# Mutating a nanobody against a bacterial DUF2750 domain-containing protein

The target is a bacterial DUF2750 domain-containing protein: MHPKQIENLLKLSNEERVEYFVRYCADFEEVWGLAVDDNDWIIFEDLEGDKIFPLWPHKDLADFCAFEEHKEMGAKPRSISVYTFIKEFMDDPGLEDVYFGIFYNKDREALVLKGETLKQELEEELEEFK

The starting nanobody, numbered sequentially along its chain, is: QVQLVESGGGLVQAGDSLRLSCAASGRLFEAYDMGWFRQALGKEREFVAVIRAIGDSTYYTDSVKGRFTISRDNAKNTVYLQMNSLKPEDTAVYYCARTSGYSGYIVTSEERYAYWGQGTQVTVSS

The two are predicted to dock like this:
């Protein structure tokens, strides 16, 4: 992804970044999280103790915007098929209390969605590609 | 464009209750922290209450704790302020406000709220 494109995307509002995320992930059929050792997804706690799974629409955005403490842990961008994400992650009992932080910028800002809301947004967008 | 519309204000006597409502337009209502602020005549606008988008955590300014309850109905895109045991000091214009979304903490500063309603008057007579 071109550096100027990254710069322009990071000027978007939190809501606009969710709209971009949903369209891009549905079009390219993958979502990006961060993982340590390919098996340990980064899920962090916010200051109120809620568990947040950060996601980005592209590898380069995840890499650029990942929190420094997660980079220091050795976390790297890892993709999930959008279909696997909806089918397996959204229904995983181990993730029922997990929220999803959509497209964090460099200021640690994002909209945070419940799993059911994110699933519905992705499913509706995917329907447009049938 | 997000629009916030407050209702439920009025003239009541000390000790009475009122319930304010704020109807919000726009998508993904449940993803935004929602707050209530108030402004008494001749005073600066002050924080009253906030409800977070996730975790349903609430926070109140000290003068209303135990008397006011903020709640939300995401299916109706509406936030409420239940005001019990009203005092003359609660007389103000009450504003509904919405953040730009993310909250890893309780947001009480008015500059963190991107959208505002027009306000509804609450007057509490002694």
């Amino acid at each position: 992804m071109h550096p100027k494109q990254i710069e322009n995307l990071l000027k978007l509002s939190n809501e606009e970044r969710v709209e971009y995320f949903v369209r891009y992930c549905a079009d390219f059929e993958e979502v990006w999280g961060l993982a340590v050792d390919d098996n340990d997804w980064i899920i962090f706690e916010d200051l109120e103790g809620d568990k947040i799974f950060p996601l980005w629409p592209h590898k380069d955005l995840a890499d650029f915007c990942a929190f420094e403490e997660h980079k220091e842990m050795g976390a790297k961008p890892r993709s999930i098929s959008v279909y696997t994400f909806i089918k397996e992650f959204m229904d995983d009992p181990g993730l029922e209390d997990v929220y999803f932080g959509i497209f964090y910028n460099k200021d640690r800002e994002a909209l945070v969605l419940k799993g059911e809301t994110l699933k519905q947004e992705l499913e509706e967008e995917l329907e447009e590609f049938k | 464009q997000v629009q916030l519309v407050e209702s439920g204000g009025g003239l009541v006597q000390a000790g009475d209750s009122l319930r304010l409502s704020c109807a919000a337009s726009g998508r993904l209502f449940e993803a935004y922290d929602m707050g209530w602020f108030r402004q008494a005549l001749g005073k600066e606008r002050e924080f009253v209450a906030v409800i977070r988008a996730i975790g349903d955590s609430t926070y109140y300014t000290d003068s209303v704790k135990g008397r006011f309850t903020i709640s939300r109905d995401n299916a109706k895109n509406t936030v409420y302020l239940q005001m019990n045991s009203l005092k003359p000091e609660d007389t103000a214009v009450y504003y509904c406000a919405r953040t730009s979304g993310y909250s890893g903490y309780i947001v009480t500063s008015e500059e963190r709220y991107a959208y505002w309603g027009q306000g509804t008057q609450v007057t509490v007579s002694s």

Nothing here has been measured: every structure and every effect on binding is a computed prediction.

## L28→F + Y105→D

In the starting nanobody, L28 of CDR1 rests against the target's helical residue E121, and Y105 of CDR3 lies on target loop residue L47. The predicted effect of L28→F + Y105→D is stronger binding, and this variant becomes the template, the design on which further mutations are made.

F28 keeps E121 and also reaches target E15, V18 and L111, while the neighboring binder R27 gains a salt bridge to target E19. D105 only grazes L47. The ring probably fills the space between helices and strand better than leucine, though this pair alone cannot apportion the credit.

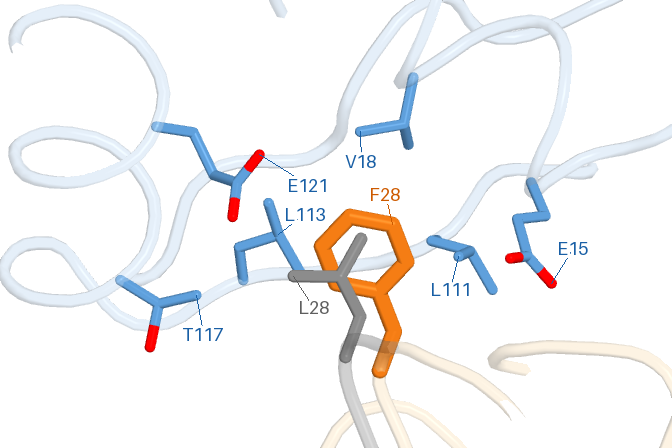
L28→F beside target E15, V18, L111, L113, T117 and E121, with the old side chain gray, the new one orange and target residues blue. Here and below, any dashes link polar atoms that lie close in one sampled model; the text follows the consensus of the predictions, so the two can differ.

## Y102→T

Y102 in CDR3 hydrogen-bonds to target D46, leans on D46 and V112, and pairs its backbone with that of A110. The prediction marks Y102→T as strongly affinity-enhancing, and it joins the template.

T102 gives up D46 but keeps the A110 pairing, sits against target L111 and V112, and hydrogen-bonds to the V112 backbone. Binder E30 also gains a hydrogen bond to the backbone of target K114. A short side chain with its hydroxyl near the main chain seems to let CDR3 settle closely against this strand.

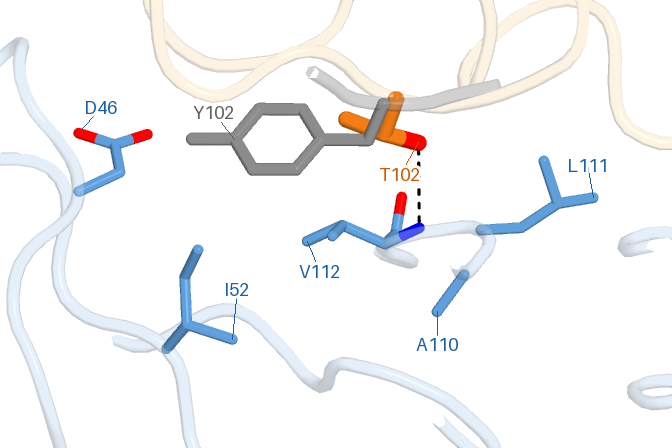
Y102→T with target D46, I52, A110, L111 and V112.

## A31→G

The methyl group of A31, in CDR1, touches target L111. Looking at A31→G, the computed binding verdict is neutral, so the template keeps alanine.

G31 makes only glancing contact with target L111, V112 and L113, while binder E30 now rests on L113. Either the methyl contributes little or the new contact offsets its loss.

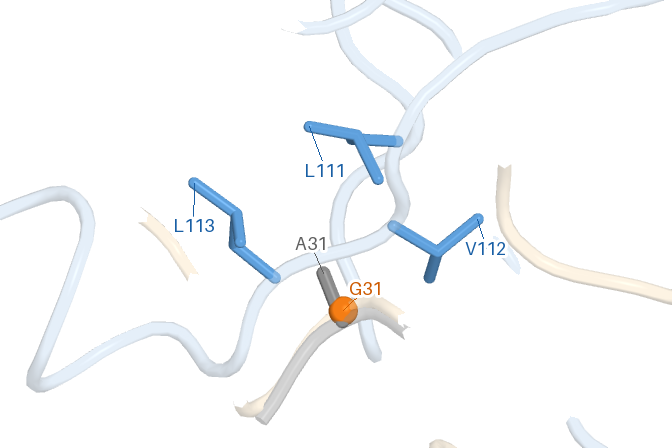
A31→G with target L111, V112 and L113.

## G101→D + T102→H

In CDR3, G101 skims target N14, A110 and L111, while T102 is hydrogen-bonded to the backbone at target A110 and V112. With G101→D + T102→H, binding is expected to get much weaker, and neither mutation is kept.

D101 brings a negative charge close to target E109. H102 still touches V112 but loses the hydrogen bonds and the L111 contact. Charge repulsion and a ring too bulky for the threonine's position are both plausible causes.

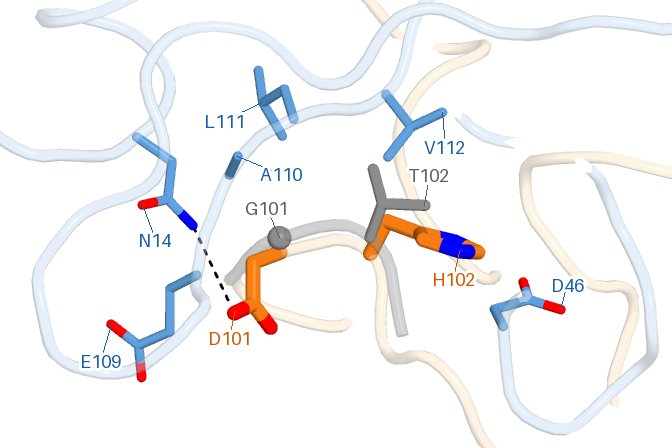
G101→D + T102→H with target N14, D46, E109, A110, L111 and V112.

## I106→N

I106 in CDR3 lies against E48 on a target loop. I106→N is modelled as affinity-reducing, so isoleucine stays.

N106 finds no lasting contact with the target, and binder E30 loses its bond to the target K114 backbone. Isoleucine presumably covers the aliphatic stem of the glutamate, a job for which a polar amide is poorly suited.

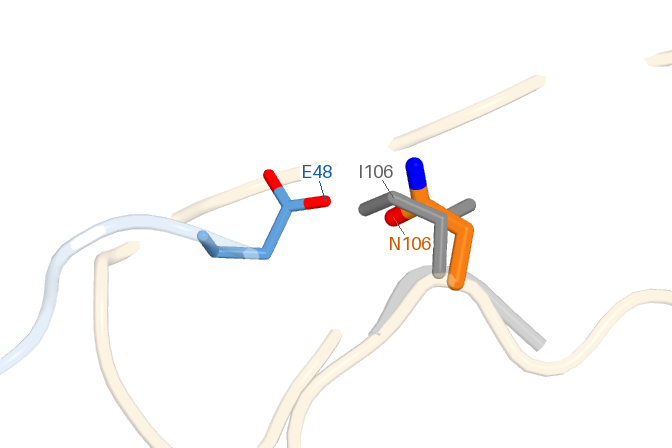
I106→N with target E48.

## T102→D

Here the only change is at binder T102, which fits along the target's A110, L111 and V112. For T102→D, the predicted verdict on binding is strongly unfavorable, and the template is unchanged.

D102 retains contact with V112, but the hydrogen bonds to the target backbone are gone and its carboxylate sits near target D46. Aspartate is close to threonine in size, so smallness is apparently not enough. The likely costs are the missing hydroxyl donor and the repulsion between acids.

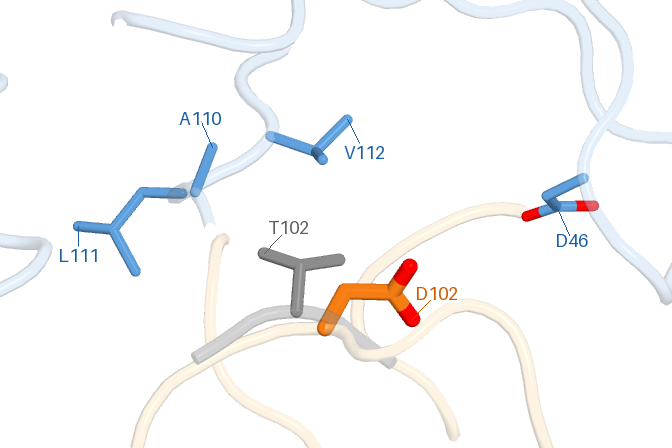
T102→D with target D46, A110, L111 and V112.

## Y32→N + I106→L

Y32 in CDR1 hydrogen-bonds to target E15 and touches L111, while I106 in CDR3 covers target E48. The computed effect of Y32→N + I106→L is much weaker binding, so the pair is dropped.

N32 hardly reaches either partner, and L106 shifts from E48 to target L47. Binder R98 gains a salt bridge to E15, but binder E30 loses its bond to target K114. Removing the aromatic ring may be costly, although the leucine's displacement could matter too.

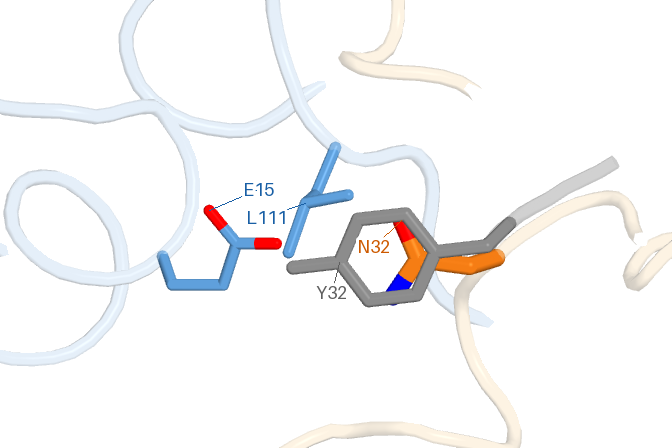
Y32→N with target E15 and L111.

## F28→W + S57→P

Binder F28 sits among target E15, V18, L111 and E121, whereas S57 in CDR2 has no consistent partner. F28→W + S57→P is predicted to reduce affinity and is not carried forward.

W28 keeps those contacts and adds target L113, and binder Y32 now presses on E15. P57 stays out of contact, and the bond from binder E30 to target K114 disappears. These contacts do not clearly explain the decline. The indole may crowd its site, or proline may strain CDR2.

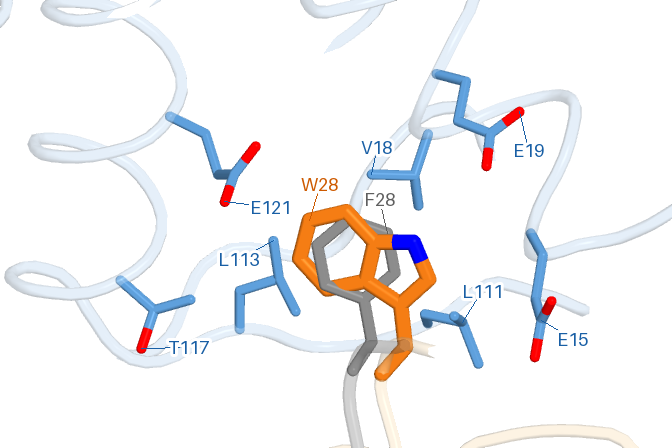
F28→W with target E15, V18, E19, L111, L113, T117 and E121.

## G101→N + G104→E

Both glycines belong to CDR3: G101 brushes target N14, A110 and L111, and G104 makes main-chain hydrogen bonds with target L47 and E48. Looking at G101→N + G104→E, the computed binding verdict is favorable, and both enter the template.

E104 keeps the L47 backbone bond, though not the one to E48. It lies against target D46 and R108 and forms a salt bridge with R108. N101 remains only loosely in touch. Elsewhere, binder I54 gains target I52, and binder Y32 loses its hydrogen bond to target E15. Pairing with a basic residue on this largely acidic surface is an attractive explanation, but neither mutation is tested alone.

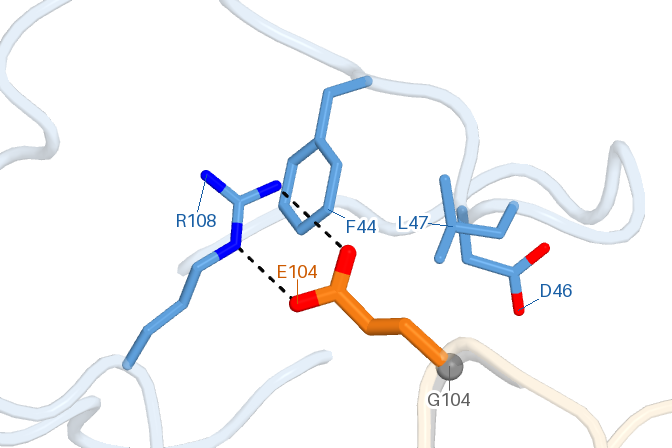
G104→E with target F44, D46, L47 and R108.

## R27→P + E104→Y

R27 in CDR1 forms salt bridges with target E19 and E121, and E104 in CDR3 does so with target R108. R27→P + E104→Y is expected to weaken binding, so the template stands.

P27 merely rests on target E15. The binder's new Y104 contacts target F44, D46 and R108, keeps the L47 backbone bond and hydrogen-bonds to the R108 backbone. These contacts apparently cannot make up for the lost charge pairs, and proline may also constrain CDR1.

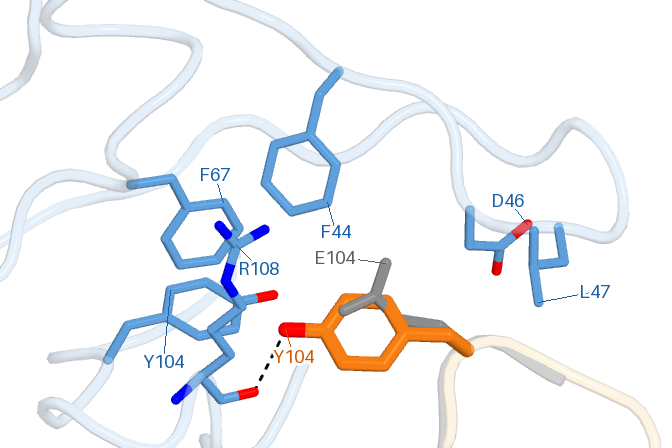
Binder E104→Y with target F44, D46, L47, F67, R108 and the target's own Y104.

## R52→H + I106→T

R52 in CDR2 makes salt bridges to target D46 and D50 and, like I106 in CDR3, touches target E48. The prediction classes R52→H + I106→T as strongly affinity-reducing, and both are discarded.

H52 still touches E48 but bridges neither aspartate, while T106 trades packing for hydrogen bonds with E48. Histidine is shorter than arginine and mostly uncharged, so leaving this acidic patch without a positive partner is the likelier cost, though the threonine may contribute.

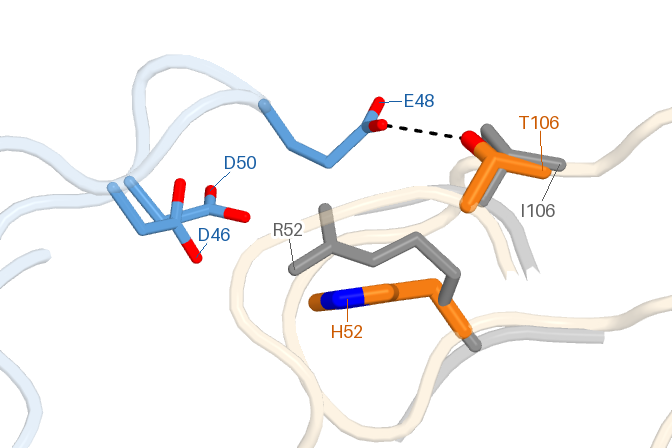
R52→H + I106→T with target D46, E48 and D50.

## F28→Y

In the current template, F28 is surrounded by target E15, V18, L111, L113 and E121. For F28→Y, the modelled verdict on binding is neutral, and phenylalanine stays.

Y28 preserves all that packing and adds a hydrogen bond to E121, and binder Y32 regains its bond to E15. The ring seems to do the work, with the new hydrogen bonds perhaps only replacing ones to water.

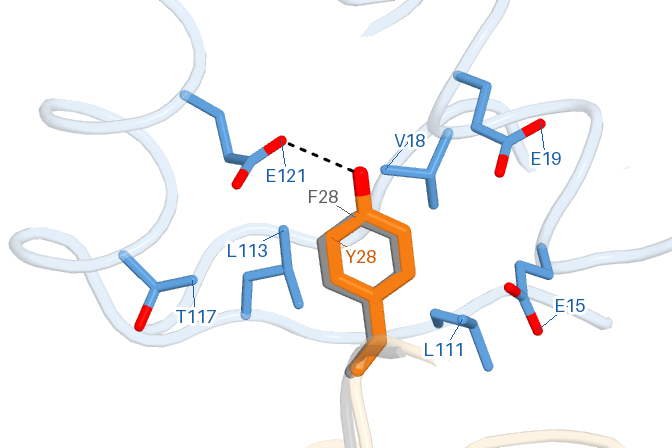
F28→Y with target E15, V18, E19, L111, L113, T117 and E121.

## R27→H + S100→W

Binder R27 pairs with target E19 and E121, and S100 in CDR3 has a backbone hydrogen bond to target N14. The predicted effect of R27→H + S100→W is weaker binding, and the variant is set aside.

H27 only skims target E15, E19 and E121, and W100 scarcely meets N14. Binder E30 also loses its bond to target K114. Each mutation gives up polar contacts with the target's helices, so either could be responsible.

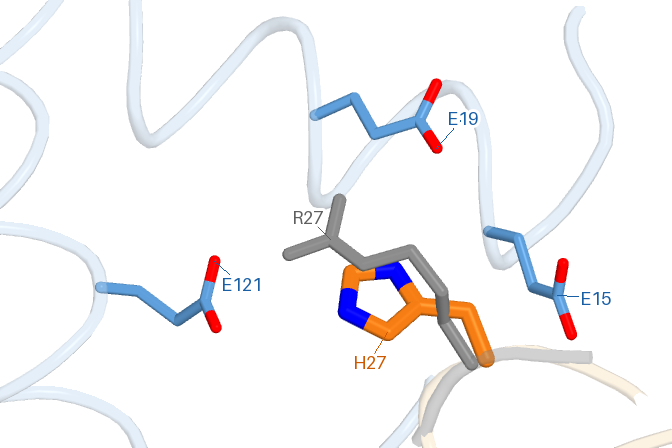
R27→H with target E15, E19 and E121.

## N101→T

N101 in CDR3 lies at the fringe of target N14, E109, A110 and L111. N101→T is computed to be affinity-neutral, so the template retains asparagine.

T101 hydrogen-bonds to the A110 backbone, and binder Y32 recovers its bond to target E15. The contacts do not explain why this brings no gain, but the position appears to tolerate either small, uncharged side chain.

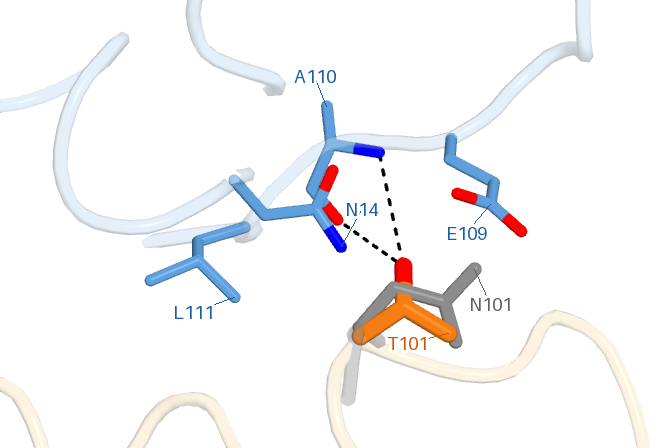
N101→T with target N14, E109, A110 and L111.

## R27→Y

This variant changes only binder R27, the partner of the target's helical glutamates E19 and E121. Looking at R27→Y, the predicted binding verdict is strongly unfavorable, and arginine stays.

Y27 loses the salt bridges and just brushes target E15. With no accompanying mutation, this is good evidence that the site favors a long, positive side chain, which also fits the proline and histidine variants.

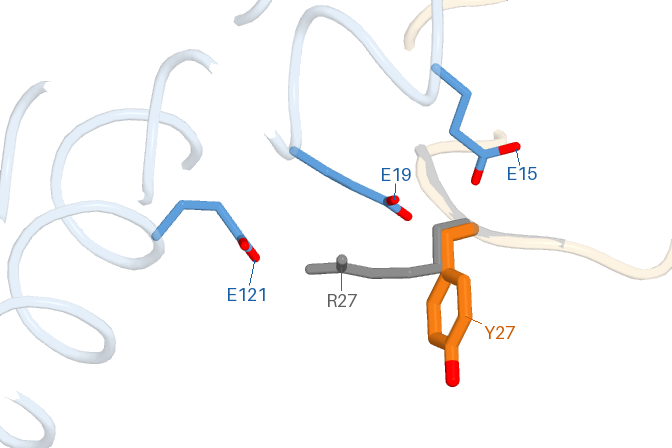
R27→Y with target E15, E19 and E121.

## F28→L + R52→K

Binder F28 contacts target E15, V18, L111, L113 and E121, while binder R52 spans target D46 and D50. With F28→L + R52→K, binding is expected to get weaker, so neither is adopted.

The restored leucine touches only V18, and K52 holds target D46 and E48 but loses D50. Binder R27 also lets go of target E19, as binder D105 does of target L47. Poorer filling at 28 and lysine's narrower hydrogen-bonding reach could each contribute.

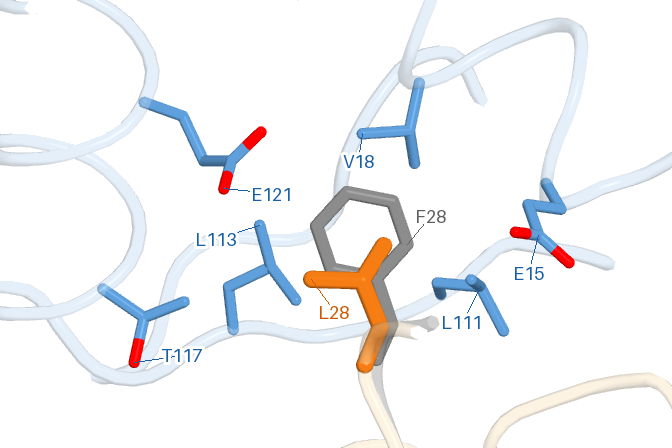
F28→L with target E15, V18, L111, L113, T117 and E121.

## R52→N + S103→R

R52 in CDR2 engages target D46, E48 and D50, while S103 in CDR3 only grazes D46. The prediction marks R52→N + S103→R as strongly affinity-reducing, and the template is unchanged.

The modelled complex is too uncertain for its contacts to be read. Presumably an arginine at 103 cannot stand in for the one removed from CDR2, or its bulk disturbs CDR3.

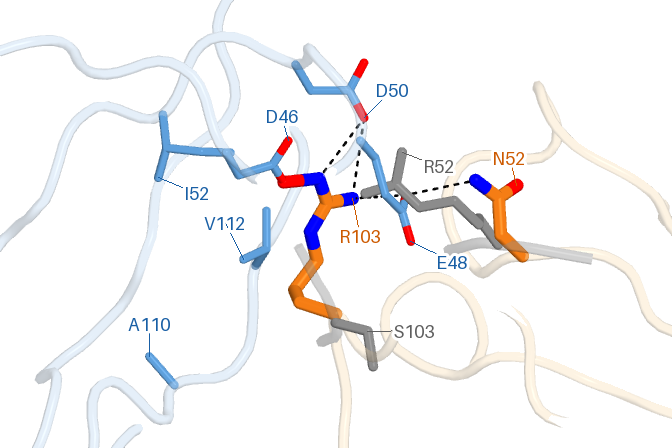
R52→N + S103→R with target D46, E48, D50, I52, A110 and V112.

## L28→F + G101→N + Y102→T + G104→E + Y105→D

The best design of the run carries these five mutations. Its interface is modelled with confidence, and it is predicted to bind far better than the starting nanobody.

Its sequence is: QVQLVESGGGLVQAGDSLRLSCAASGRFFEAYDMGWFRQALGKEREFVAVIRAIGDSTYYTDSVKGRFTISRDNAKNTVYLQMNSLKPEDTAVYYCARTSNTSEDIVTSEERYAYWGQGTQVTVSS

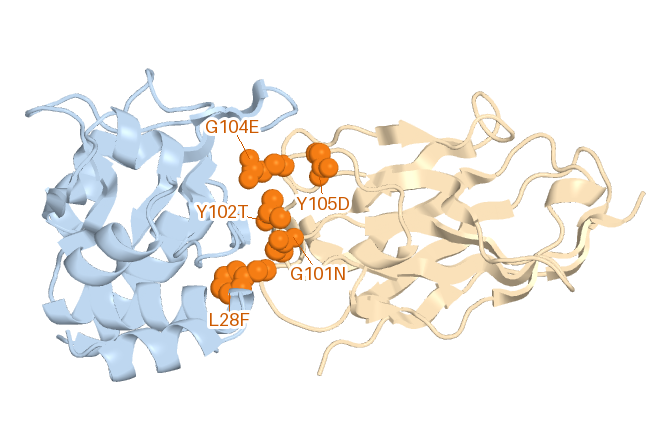
The whole final complex, with the target pale blue, the binder pale orange and side chains that differ from the start as orange spheres.

## What this target wants from a binder

The predictions favor arginines facing the target's acidic patches: R27 for target E19 and E121, and R52 for target D46 and D50, although 52 is only ever changed alongside another position. At binder position 28 they favor phenylalanine or tyrosine against target V18, L111 and L113. At 102 they favor threonine, whose hydroxyl can bond to the target strand, and which gives the clearest gain from a single mutation.

Isoleucine suits binder position 106, against target E48. On the evidence of paired mutations, glutamate suits 104, facing target R108, and tyrosine suits 32. Binder positions 31 and 101 appear to tolerate small, neutral alternatives.

The predictions argue against removing either arginine, putting a bulky ring at 102, or placing an acid at 102 near target D46 and perhaps at 101 near target E109. Extra hydrogen bonds alone bring little predicted benefit here, and matching charge and shape seems to matter more.